# Editing an antibody against an Xcc1710-like domain

The surface this antibody covers is a patchwork of helices, strands and loops, where exposed hydrophobic side chains lie between charges of both signs. It belongs to an Xcc1710-like domain-containing protein from Burkholderiales, and the binder is an Fv, a pair of heavy and light variable domains. All structures and binding effects here are computed, and none has been tested experimentally.

Target sequence: MKFQLDEPQGGNSISRHDARGVWVNGQPHTASVLVPWKGEVVAWPPSRFEELQPAHFEAIKALNPELVVFGSGARLRFPSPALWRGLVEARIGFEVMDLAAACRTYNVLASEGRNVLAALLIEG

Starting design: VH: EVQLVESGGGLIQPGGSLRLSCSASEFKLRLSYMTWVRQAPGKGLEWVSIIRLAGYSQYADSVKGRFSISRDDSRNTLYLQMNSLRAEDTAVYYCAREPIGGDGDGSYGALDIWGQGTMVTVSS VL: QSALTQPPSASGSPGQSVTISCTGTRSDLRDLGFLSWYQQHPGKAPKLIISEYNKRPSGVPARFSGSKSGNRASLTVSGLQTEDEADYYCSSYEFELRVTVFGTGTKVTVL

Numbering runs sequentially along each chain. Binder residues are marked heavy or light, and unmarked residues belong to the target. Each candidate is made from the template, the best design so far.

## Heavy R52N + heavy L53F

The binder with heavy R52N + heavy L53F is predicted to underperform the template. In CDR-H2, heavy R52 forms a salt bridge with E95 on a target strand, while the shorter, neutral asparagine finds no lasting partner. Phenylalanine at heavy 53 keeps the leucine's contacts with E95 and T105 and adds M97.

Elsewhere, heavy I100 loses its backbone hydrogen bond to R114, and light F95 leaves R85. The extra packing probably cannot repay these losses, and the template stays.

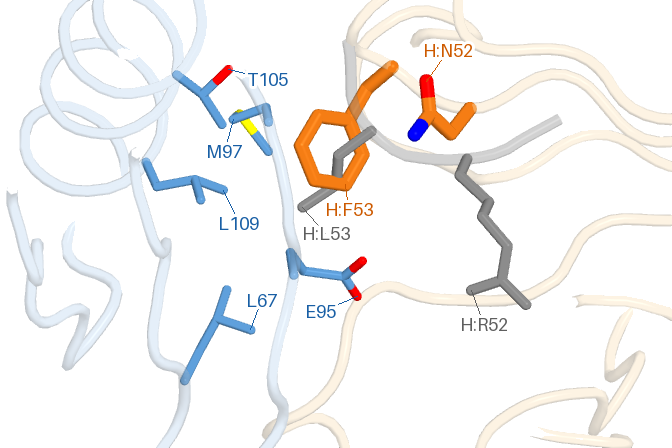
Heavy R52N + heavy L53F near E95, M97 and T105, with old side chains gray, new ones orange and target residues blue. Throughout, dashed lines are the polar contacts of just the one model drawn; the text counts only contacts that most of the models share.

## Heavy Y108S + light R98T

If the template is edited by heavy Y108S + light R98T, it is expected to bind far less strongly. Heavy Y108 in CDR-H3 rests on V88 and hydrogen-bonds to the backbone of I92 and F94. Light R98 in CDR-L3 lies against F78 and pairs with E95.

With both replaced by small polar residues, the binder cannot be placed reliably on the target. Losing two long side chains together is a plausible cause, but their shares are unknown. Neither edit is kept.

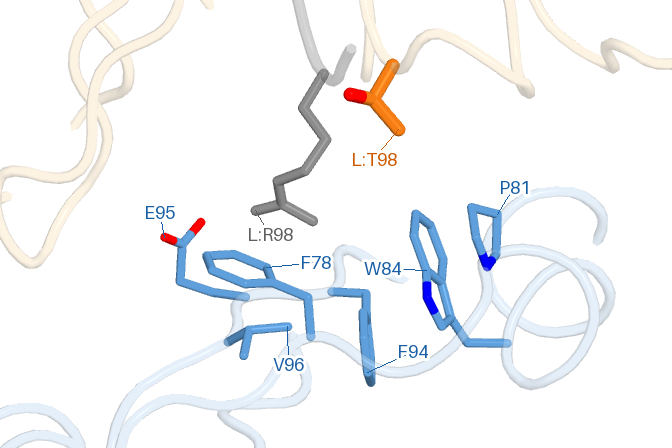
Light R98T with target residues including F78, W84 and E95.

## Light E52D

The binder is changed by light E52D, and what follows is a predicted gain in binding. This CDR-L2 residue keeps its salt bridge with R91 but, one methylene shorter, stops packing against it. Light F34 now meets R91, so the smaller acid may make room for the aromatic ring. This candidate becomes the template.

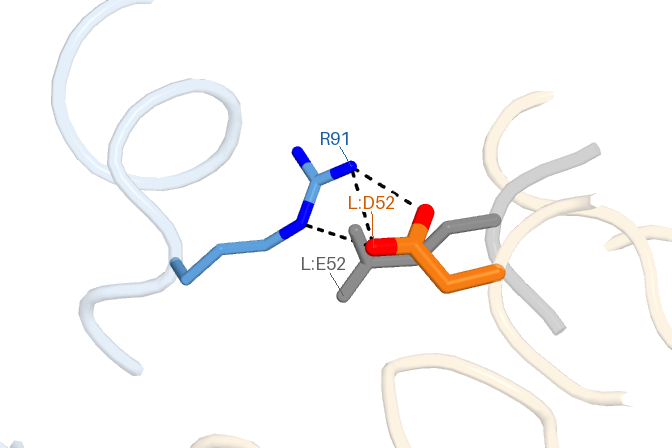
Light E52D beside target R91.

## Heavy I100T + heavy G102R

With heavy I100T + heavy G102R, both in CDR-H3, predicted binding moves upward. Threonine retains the isoleucine's contact with L67 and adds a hydrogen bond to R114. Where glycine had no stable contact, arginine hydrogen-bonds to N64 and the P65 backbone and lies along E66 and R91.

Heavy L53 gains packing on E95, while heavy Y108 gives up V88 and its bonds to I92 and F94. Polar side chains seem to suit these target loops, although neither edit can be credited alone. Both enter the template.

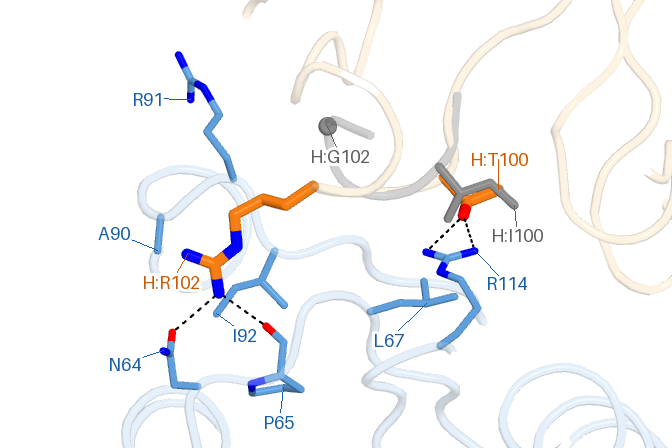
Heavy I100T + heavy G102R among target N64, P65, L67, R91 and R114.

## Light G33Y

The binder with light G33Y roughly matches the template in modeled binding. The CDR-L1 glycine has no steady partner, whereas tyrosine hydrogen-bonds to R85 and E89 and leans on the latter. Heavy R102 gains backbone bonds with A90 and R91, but heavy T100 loses L67 and light E96 loses P81. The gains and losses may cancel, and the edit is left behind.

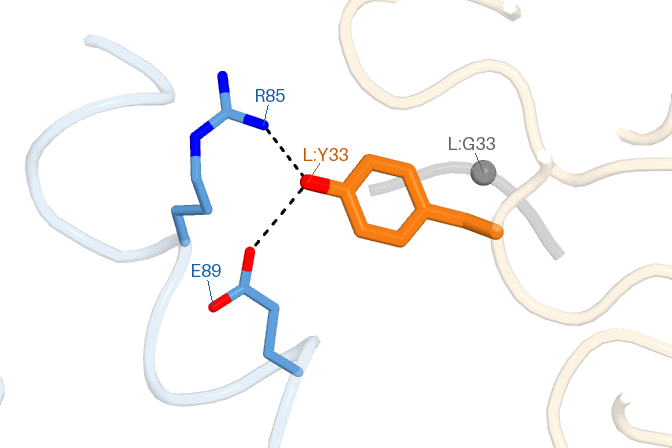
Light G33Y next to target R85 and E89.

## Heavy L53F + light D52E

Edited by heavy L53F + light D52E, the binder is expected to hold the target less strongly. Phenylalanine extends the leucine's contact with E95 to L67, M97, T105 and L109. Glutamate keeps the R91 salt bridge and adds packing there.

Despite further gains in CDR-H3, heavy R52 loses its salt bridge to E95 and heavy T100 comes off L67. The ring may crowd its neighbors, but this candidate also reverses a favorable light-chain edit, so the cause is uncertain. The template stands.

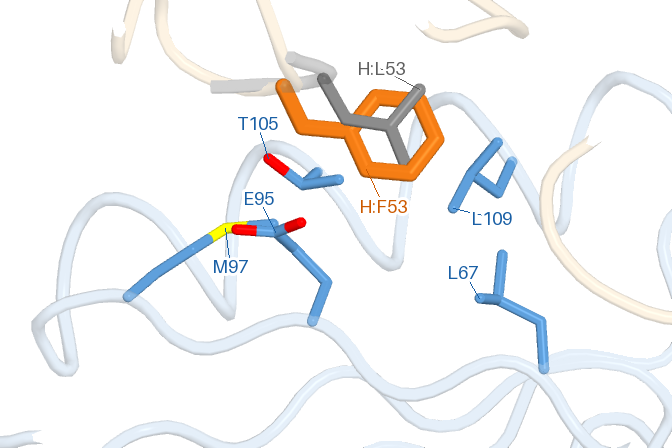
Heavy L53F with target L67, E95, M97, T105 and L109.

## Heavy Y33N + light F95L

The change is heavy Y33N + light F95L, and the computed result is stronger binding. In CDR-H1, asparagine preserves the tyrosine's hydrogen bond to E95 without the ring's packing. In CDR-L3, leucine keeps the phenylalanine's contacts with W84 and V88 and adds P81, suggesting a good fit to this hydrophobic helix face.

Light D31 gains a salt bridge with R85 and heavy R102 a bond to the A90 backbone. Packing lapses between heavy R52 and E95 and between light F34 and V88. Both edits are carried forward, their separate effects unresolved.

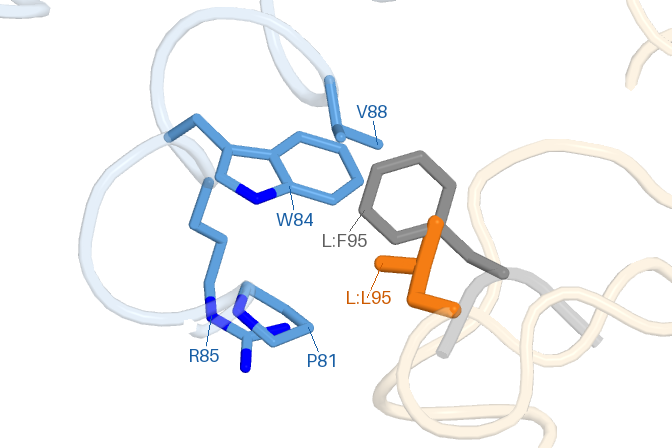
Light F95L beside target P81, W84, R85 and V88.

## Heavy R30S

For heavy R30S, predicted binding stays about level. The CDR-H1 arginine touches V108, and serine makes no lasting contact. Heavy L31 picks up L109 and heavy S107 bonds to E95, while heavy E98 comes near the like-charged E95 and light D31 loses its R85 bridge. The V108 contact appears dispensable, but the template keeps its arginine.

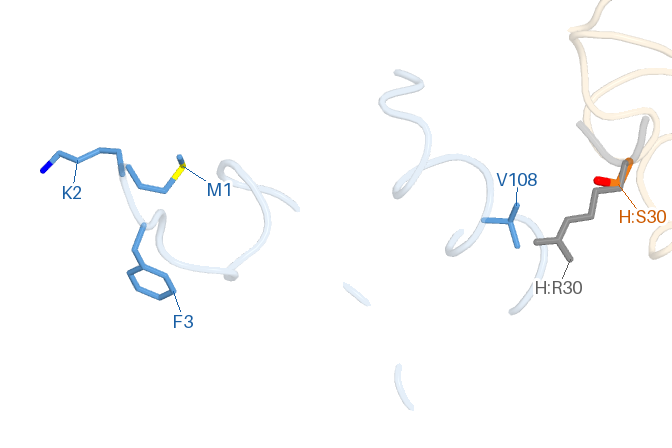
Heavy R30S with target M1, K2, F3 and V108.

## Heavy L31F + light D31E

The binder with heavy L31F + light D31E falls short of the template in predicted affinity. Phenylalanine in CDR-H1 adds L109 to the leucine's contact with E112, and light F34 regains V88. However, glutamate in CDR-L1 fails to keep the aspartate's salt bridge with R85, and heavy R102 loses a backbone bond with E66.

Preserving a charge need not preserve its geometry. Still, the previous candidate sheds the same bridge without a net cost, so that loss is probably not the whole explanation. Both edits are dropped.

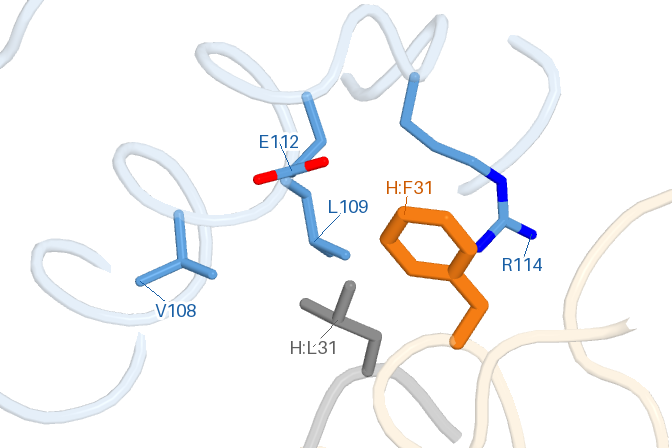
Heavy L31F near target V108, L109, E112 and R114.

## Light D52Q

If the template takes light D52Q, it is expected to bind about as strongly. Glutamine replaces the salt bridge to R91 with a hydrogen bond and maintains the packing. Heavy Y108 gains contacts with W84 and the F94 backbone, and light F34 with V88. A neutral side chain seems adequate here, though aspartate stays in the template.

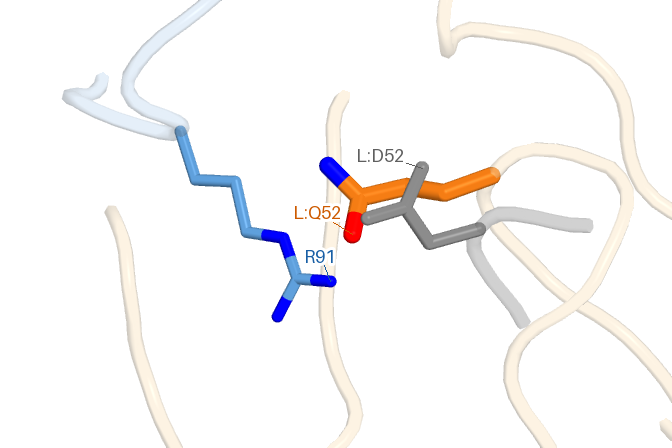
Light D52Q alongside target R91.

## Heavy T100V + light G33Y

The binder is changed by heavy T100V + light G33Y, with little net effect on modeled binding. Valine has threonine's shape without the hydroxyl, and it still covers L67 while bonding to R114 through its backbone. Tyrosine settles against V88, which glycine only grazes, and hydrogen-bonds to E89.

Light F34 and light R98 add packing on V88 and W84 respectively, but light D31 loses its bridge to R85. The added contacts bring no evident benefit, and the template is unchanged.

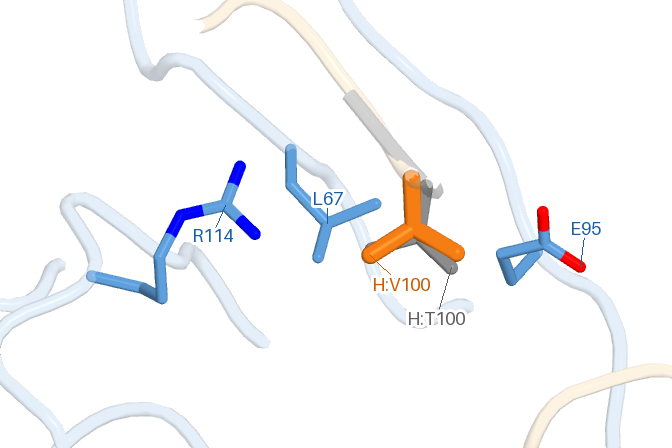
Heavy T100V among target L67, E95 and R114.

## Heavy R52V + light R98K

With heavy R52V + light R98K, predicted binding moves sharply downward. The binder adopts a different pose. Heavy 52 trades its E95 salt bridge for packing on T105, V108 and L109, and light 98 moves from F78 to S111. Valine cannot pair with an acid, so the original pose may have lost an anchor, although the lysine could also contribute. The pair is discarded.

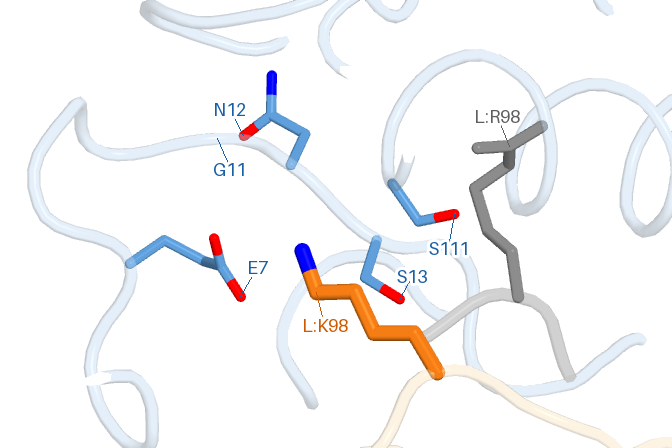
Light R98K near target N12, S13 and S111, with the old binder overlaid on the new pose.

## Heavy R52S + light D31N

The binder with heavy R52S + light D31N is predicted to underperform the template by a wide margin. The salt bridges from heavy R52 to E95 and light D31 to R85 disappear, and neither neutral replacement holds a contact.

Light D52 also loses its R91 bridge and light L95 leaves P81 and V88. New contacts from heavy Y108 to F94 and light E96 to F78 apparently cannot compensate. The charges may together help align the interface, and the template retains both.

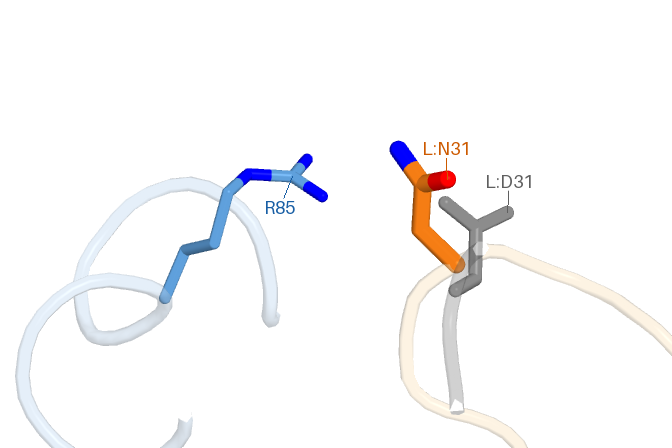
Light D31N beside target R85.

## Light D52R

Given light D52R, the binder is expected to bind about as strongly as the template. Arginine still lies against R91, but a salt bridge gives way to neighboring positive charges. Heavy E98 also approaches the like-charged E95, while heavy Y108 gains W84 and the F94 backbone. These contacts do not readily explain why the reversal is tolerated. The edit is not adopted.

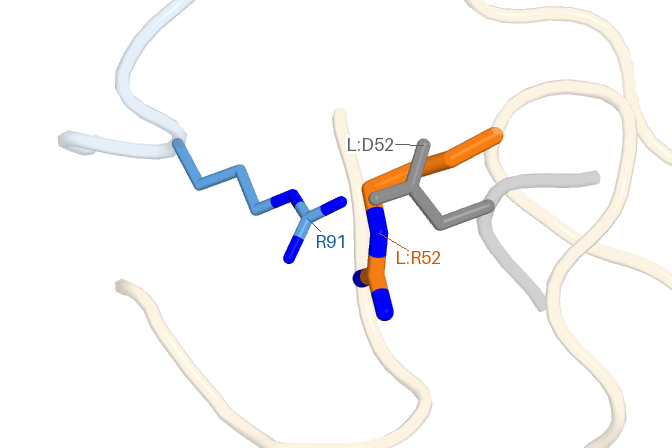
Light D52R next to target R91.

## Heavy Y33N + heavy I100T + heavy G102R + light E52D + light F95L

The best design overall combines these edits. It is predicted to bind far better than the starting design, and its interface is modeled with confidence.

Final design: VH: EVQLVESGGGLIQPGGSLRLSCSASEFKLRLSNMTWVRQAPGKGLEWVSIIRLAGYSQYADSVKGRFSISRDDSRNTLYLQMNSLRAEDTAVYYCAREPTGRDGDGSYGALDIWGQGTMVTVSS VL: QSALTQPPSASGSPGQSVTISCTGTRSDLRDLGFLSWYQQHPGKAPKLIISDYNKRPSGVPARFSGSKSGNRASLTVSGLQTEDEADYYCSSYELELRVTVFGTGTKVTVL

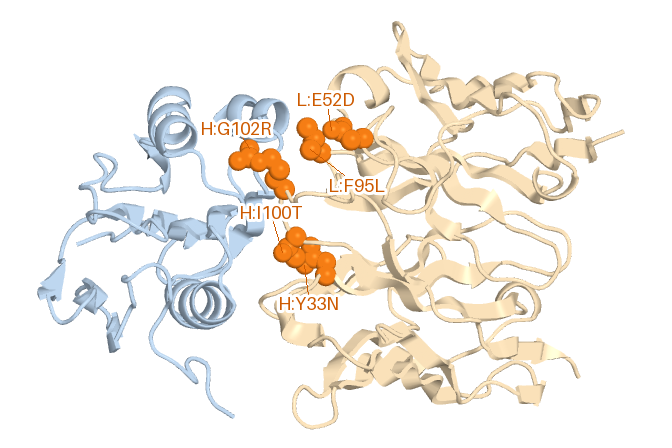
The final complex, with the target pale blue, the binder pale orange and side chains that differ from the start as orange spheres.

## What this target wants from a binder

The predictions favor polar partners for E95: arginine at heavy 52 and a hydrogen-bonding residue such as asparagine at heavy 33. Every candidate replacing heavy R52 fares worse, though always alongside another edit.

They also favor arginine at heavy 102 reaching the loop from N64 to E66, together with a small branched residue at heavy 100 over L67. On the helix, the preferred design places leucine at light 95 against P81, W84 and V88, and aspartate at light 31 opposite R85. At light 52, aspartate does better than glutamate, but glutamine and arginine do about as well as aspartate, so a negative charge looks optional.

The models argue against shrinking heavy Y108 and light R98 together, and they give no reason to add aromatic bulk simply for contact. Tyrosine at light 33 brings no predicted gain, and phenylalanine at heavy 31 or heavy 53 appears only in candidates predicted to bind more weakly.